Nanobody mutations against macrophage colony-stimulating factor 1 receptor

The target is an Ig-like C2-type domain of human macrophage colony-stimulating factor 1 receptor: AYLNLSSEQNLIQEVTVGEGLNLKVMVEAYPGLQGFNWTYLGPFSDHQPEPKLANATTKDTYRHTFTLSLPRLKPSEAGRYSFLARNPGGWRALTFELTLR

The starting binder is this nanobody, numbered sequentially like the target: DVQLVESGGGLVHPGGSLRLSCAASGRTSGLLFMGWFRQAPGKDREFVAAIIVAAGNAYYADSVQGRFTISRDNDKNSVYLQMNSLKPEDTAVYYCAAISRALVRFVAGDFDYWGRGTQVTVSS

Backbone model:
């Protein structure tokens, strides 16, 4: 089994309140994914991303791009976000940190 | 740095339950994940369960899904593993582990902090 997570974005980013932002994780998985999610880790609120703000696009059977949209960043949405995914090879996580400019 | 101390291991009959505890101390504010691994004689350490320290979301190996529950206590910097419906194949040394790095696989090689382990034996 094979599962790789990566991003072309810096994992630590300075961000501006009111601007739009997408967090993107590229996933290579064989066999295909059994589960995945985005989780907000804080510290500025205890909310979790709404499912409608998360989407996936499939490049082929083994490659997917997962995007979490933050279309108008609020101060409470700064902080850390983890994308987690699994297949028969186990769980993997990739964590972003958004610091306010 | 971070120190992890496990407790709660022991001998139990098949079908029984145990609860493991792991207390963390030191520079714990940067930890992203805490979790449990286990090692049976002659085998590699294998992932059992992990929890996101800040958010409380839990993740399990397939072999324990539905039988084990990982939880946390924010006030005590502790995590717990409730192990129900124990089977002889659950016999192992259980290790608490933790990590603060952004990219992590839930495998032993990626975790930076480890306890000394606590023995769990499931036998008639």

All structures and binding effects described here are computed predictions, not measurements.

Round 1. What happens when the binder takes Gly30→Ser in CDR1, Ala54→Ser in CDR2 and Arg105→Glu in CDR3?

Prediction: The variant scores below the starting design. Originally, Gly30 grazes the target's Arg80, Ala54 rests on its Leu41, and Arg105 lies against its Arg92. Glutamate might seem a natural way to relieve that pairing of positive charges, but the variant has no reliable pose, and the three effects cannot be separated.

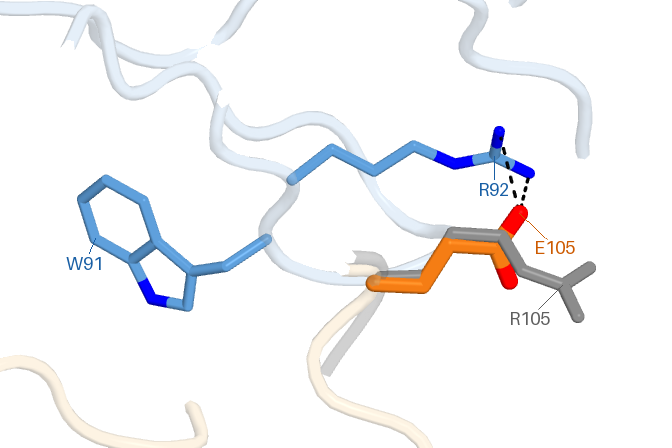
Arg105→Glu beside target Trp91 and Arg92, with the old side chain gray, the new one orange and the target's residues blue. Dashes in these pictures mark polar contacts in a single prediction; the text counts only contacts that most of the models share.

Round 2. How does the starting design respond to Gly30→Ser, Ala102→Arg and Arg105→Glu?

Prediction: Predicted affinity is lower. The binder's Ala102, in CDR3, packs against the target's Thr95 and shares a backbone hydrogen bond with it. Arginine could reach further, but the placement is too uncertain to show new contacts.

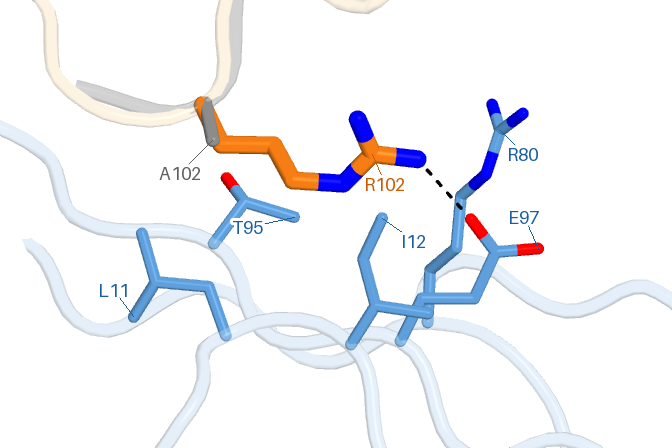
Ala102→Arg with target Leu11, Ile12, Arg80, Thr95 and Glu97.

Round 3. What about Gly30→His, Tyr59→His and Ala102→Ser?

Prediction: This combination also scores below the start, with no dependable pose. The binder's Tyr59, in CDR2, hydrogen-bonds to the target's Asn37 and lies against its Leu84 and Trp91. The smaller histidine may not manage both jobs, though the other mutations could contribute.

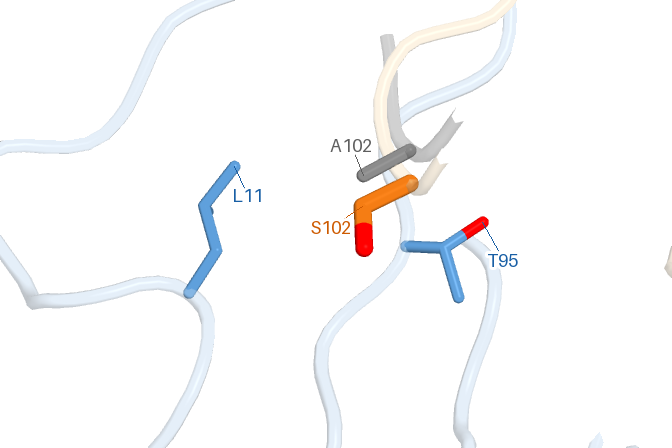
Ala102→Ser near target Leu11 and Thr95.

Round 4. How do Ile52→Tyr, Tyr59→Leu and Leu103→Trp fare together?

Prediction: They leave predicted affinity lower and the binding arrangement unresolved. The binder's Ile52, in CDR2, sits on the target's Thr39 and Leu41, while Leu103, in CDR3, meets the target's Leu94. Large rings could crowd these spots, and leucine at 59 has no hydroxyl to offer Asn37.

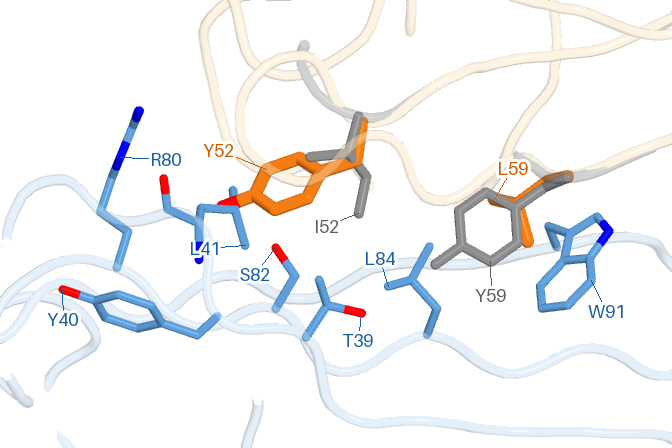
Ile52→Tyr and Tyr59→Leu, laid onto the earlier design's pose, with target residues including Thr39, Leu41, Leu84 and Trp91.

Round 5. What does Leu103→Glu do alone?

Prediction: It scores below the starting design. A hydrophobic side chain on the target's Leu94 becomes a charged one, and no clear pose emerges. In this background, glutamate may give up nonpolar contact without compensation.

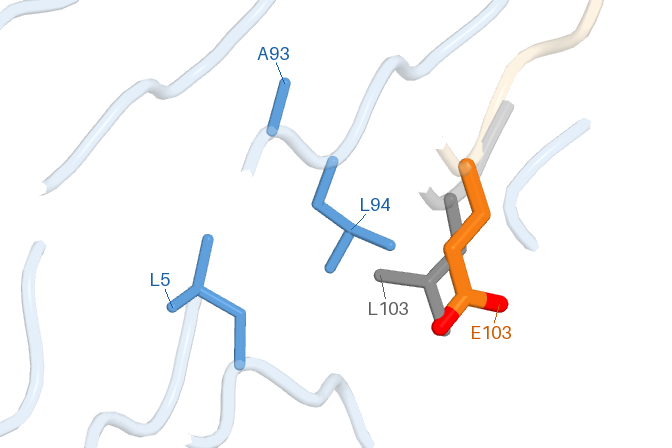
Leu103→Glu near target Leu5, Ala93 and Leu94.

Round 6. And Arg105→Glu by itself?

Prediction: The design has lower predicted affinity and cannot be placed with confidence. All three variants carrying this mutation have now lost ground. The binder's long arginine may supply packing against the target's Arg92 that outweighs their repulsion.

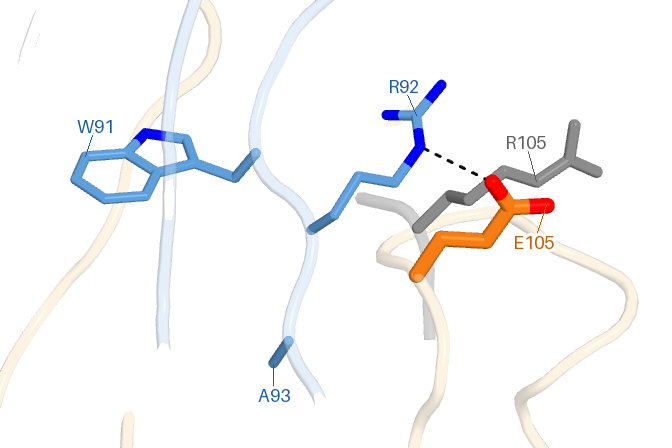
Arg105→Glu with target Trp91, Arg92 and Ala93.

Round 7. What follows from Phe33→Gln, Tyr59→Glu and Val104→Tyr?

Prediction: The result scores below the start, its pose uncertain. The binder's Phe33, in CDR1, covers the target's Leu84 and Ala93, and Val104, in CDR3, bonds backbone to backbone with Ala93. Replacing two aromatic rings with polar groups plausibly strips packing from Leu84, while tyrosine at 104 may be too bulky.

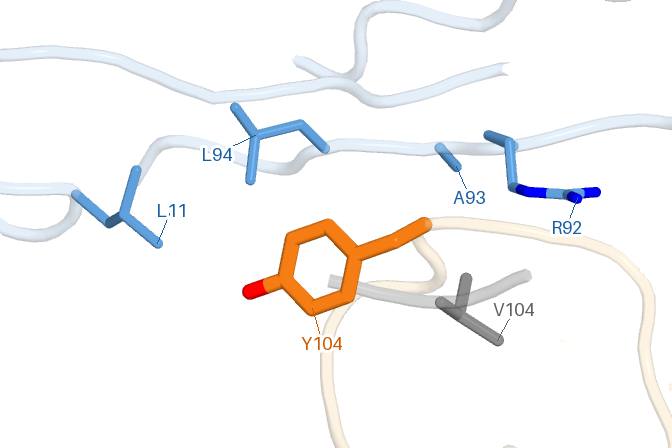
Val104→Tyr, laid onto the earlier design's pose, with target Leu11, Arg92, Ala93 and Leu94.

Round 8. How does the conservative set Ile52→Met, Val104→Ile and Phe106→Tyr compare?

Prediction: Modelled affinity is lower, again without a trustworthy pose. The binder's Phe106, in CDR3, nestles against the target's Leu84 and Trp91 and makes a backbone hydrogen bond with Trp91. An added hydroxyl may suit that nonpolar patch poorly, but either companion mutation could be responsible.

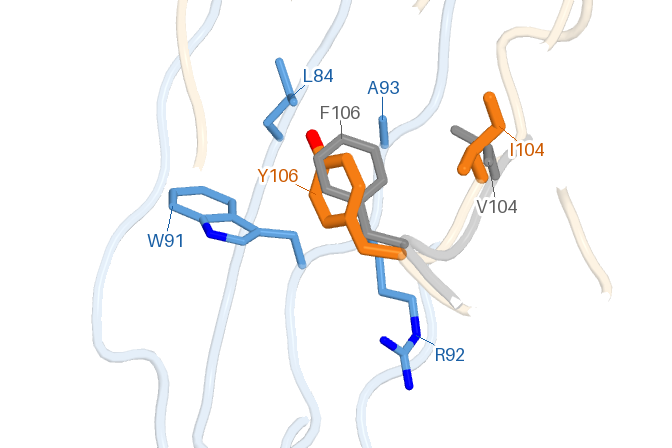
Phe106→Tyr and Val104→Ile, laid onto the earlier design's pose, with target Leu84, Trp91, Arg92 and Ala93.

Round 9. What is the effect of Ile52→Val alone?

Prediction: It scores below the start. Valine is just one carbon smaller, yet the pose becomes doubtful. Since tyrosine and methionine also appear in losing variants, isoleucine's shape may fit the target's Thr39 and Leu41 particularly well.

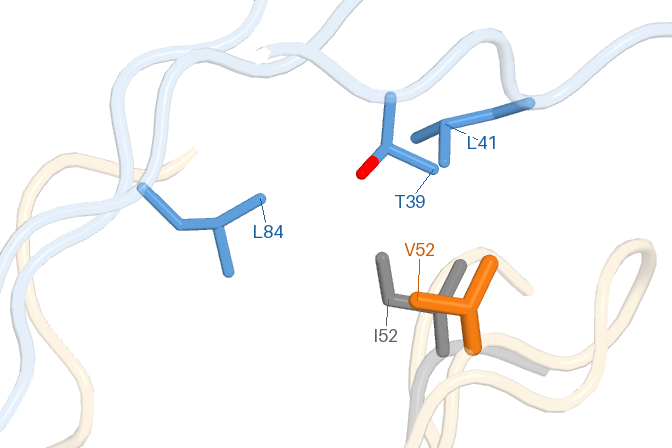
Ile52→Val near target Thr39, Leu41 and Leu84.

Round 10. What comes of combining Ala54→Ser, Ala102→Arg and Leu103→Glu?

Prediction: Predicted affinity is far higher, and all three carry forward into a new best design so far. Where alanine only packed on the target's Leu41, Ser54 hydrogen-bonds to that residue's backbone. Arg102 keeps the packing and backbone bond with Thr95, reaches the target's Leu11 and Ile12, and forms a salt bridge with its Glu97. Glu103 still touches Leu94 and adds Leu11, presumably through its nonpolar stem.

Each mutation has appeared in a losing variant, and Leu103→Glu lost alone. The gain belongs to the combination, whose added contacts may anchor both loops.

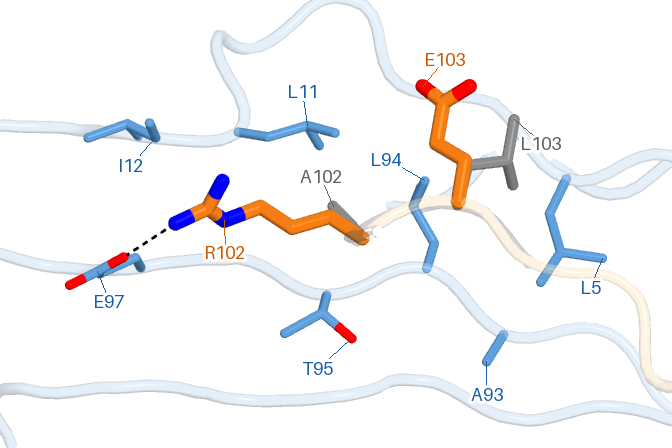
Ala102→Arg and Leu103→Glu with target residues including Leu11, Ile12, Leu94, Thr95 and Glu97.

Round 11. On this new background, what does Gly30→Ser do?

Prediction: It scores below the best design so far. Neither glycine nor serine at this binder position touches the target consistently, so the contacts do not explain the drop.

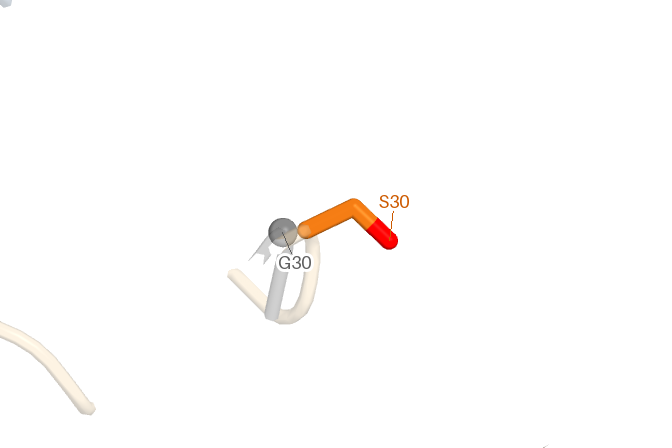
Gly30→Ser, with no target residue close enough to be drawn.

Round 12. How does the round 10 design take Tyr59→Thr?

Prediction: Predicted affinity is far lower, and the pose is no longer secure. Threonine keeps a hydroxyl but is probably too short to reach the target's Asn37, and it has no ring to lay against Leu84 and Trp91. This single mutation gives direct evidence that the binder's Tyr59 matters.

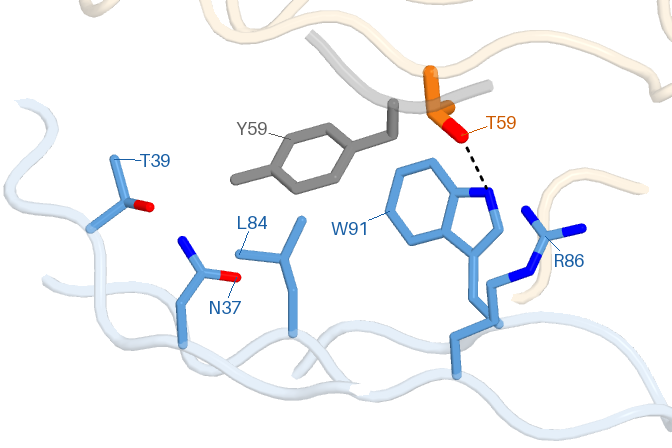
Tyr59→Thr with target Asn37, Thr39, Leu84, Arg86 and Trp91.

Round 13. What happens with Asn57→Arg, Arg102→Ser and Val104→Ile?

Prediction: The variant scores far below the best design so far and has no convincing placement. The binder's Asn57, in CDR2, only brushes the target's Thr39, while Val104 by now packs on Ala93 as well as bonding to it. Serine at 102 likely cannot reach Ile12 or Glu97, although the larger side chains at 57 and 104 may share the blame.

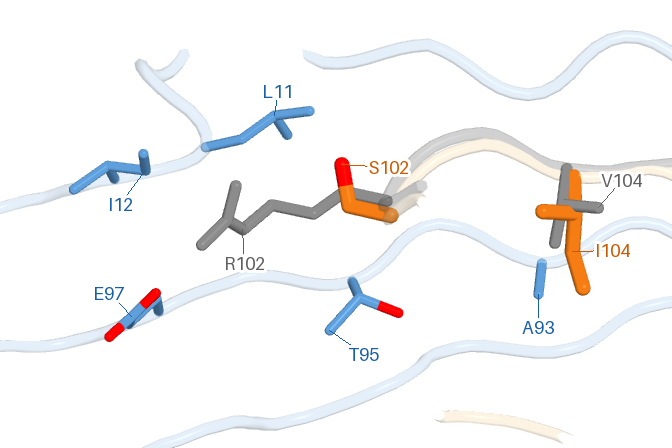
Arg102→Ser and Val104→Ile with target Leu11, Ile12, Ala93, Thr95 and Glu97.

Round 14. What do Gly30→Ser, Val104→Ala and Asp112→Glu do together?

Prediction: Computed affinity is higher, so all three join the best design so far. Ala104 gives up valine's packing on the target's Ala93 but preserves the backbone hydrogen bond. Binder positions 30 and 112, the latter in CDR3, make no lasting target contact before or after.

The contacts offer no clear explanation. A small residue at 104 may let the backbones settle together, which would fit the losses of variants carrying tyrosine or isoleucine there, but this mutation is never tested alone.

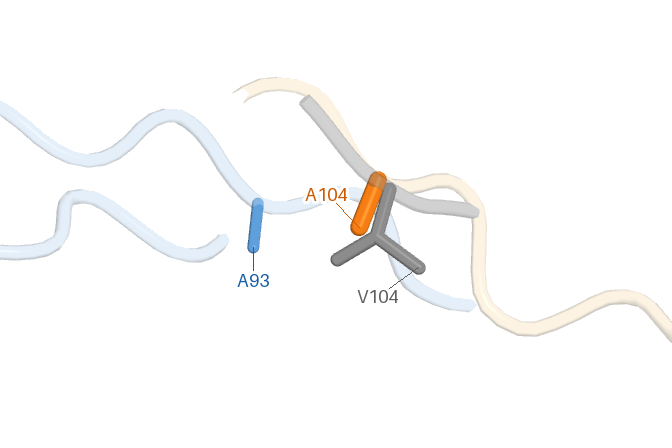
Val104→Ala beside target Ala93.

Round 15. Where does Arg102→Tyr leave the design?

Prediction: It scores above the round 14 design and is kept. Tyrosine retains the packing on the target's Leu11, Ile12 and Thr95, along with the backbone bond to Thr95. The salt bridge with Glu97 gives way to a hydrogen bond and added packing on that residue. This suggests that reach, a broad surface and a polar tip count for more here than positive charge.

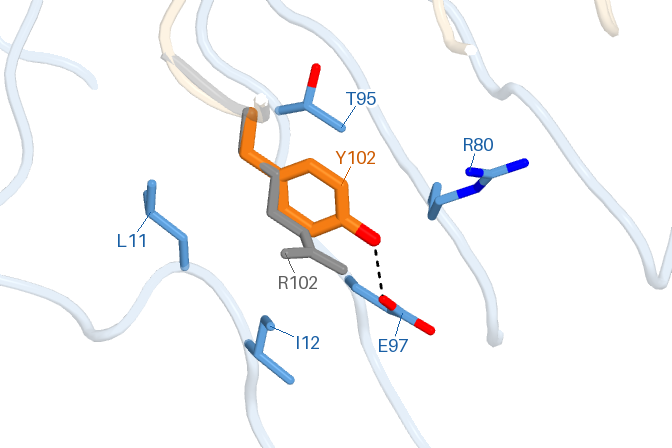
Arg102→Tyr with target Leu11, Ile12, Arg80, Thr95 and Glu97.

Round 16. How do Leu32→Phe, Asn57→Gln and Tyr59→Trp perform?

Prediction: The design falls far below the best design so far in predicted affinity, with no well-defined pose. The binder's Leu32, in CDR1, fits against the target's Arg80 and Thr95, where phenylalanine may be too large, and Asn57 has only its faint contact with Thr39. Tryptophan at 59 stays aromatic but lacks tyrosine's hydroxyl, which could cost the bond to Asn37. No single mutation is isolated.

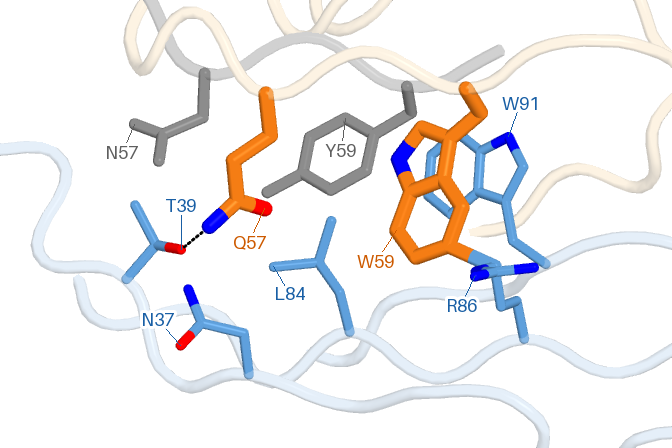
Tyr59→Trp and Asn57→Gln with target Asn37, Thr39, Leu84, Arg86 and Trp91.

The best design overall comes from round 15. It carries Gly30→Ser, Ala54→Ser, Ala102→Tyr, Leu103→Glu, Val104→Ala and Asp112→Glu, has a confidently modelled interface, and scores far above the start.

Its sequence is: DVQLVESGGGLVHPGGSLRLSCAASGRTSSLLFMGWFRQAPGKDREFVAAIIVSAGNAYYADSVQGRFTISRDNDKNSVYLQMNSLKPEDTAVYYCAAISRYEARFVAGDFEYWGRGTQVTVSS

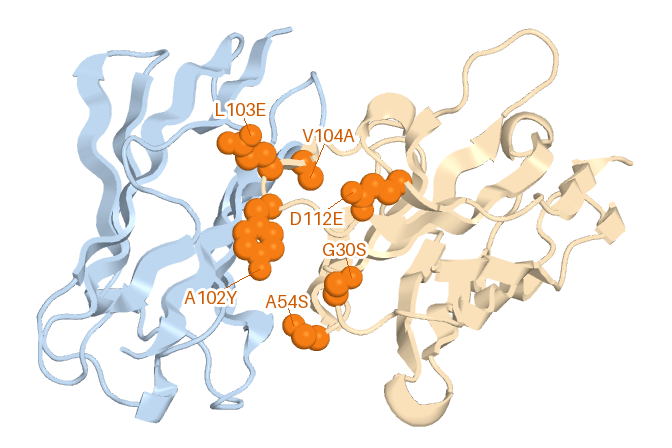
The whole final complex, with the target pale blue, the binder pale orange and side chains that differ from the start as orange spheres.

What does this target want from a binder? The predictions favor a CDR3 that runs along the target's strand, with binder positions 102, 104 and 106 making backbone hydrogen bonds to Thr95, Ala93 and Trp91. Position 102 does best with a long, polar-tipped side chain, especially tyrosine, that covers Leu11 and Ile12 and reaches Glu97. Alanine at 104, glutamate at 103 and serine at 54 are favored only as parts of combinations.

The predictions also favor keeping the binder's aromatic Phe33, Tyr59 and Phe106 around the target's Leu84, with the latter two on Trp91 and Tyr59 bonded to Asn37. Binder Ile52 suits Thr39 and Leu41, and Leu32 stays against Arg80 and Thr95. Two untested framework contacts persist: the binder's Tyr60 makes a backbone hydrogen bond to Trp91, and its Asp62 a salt bridge with Arg86.

The modelled results argue against replacing the binder's Tyr59, trimming Ile52 or turning Arg105 into glutamate, even though it faces another arginine. On evidence from combinations alone, they also discourage serine at 102 and bulkier side chains at 104.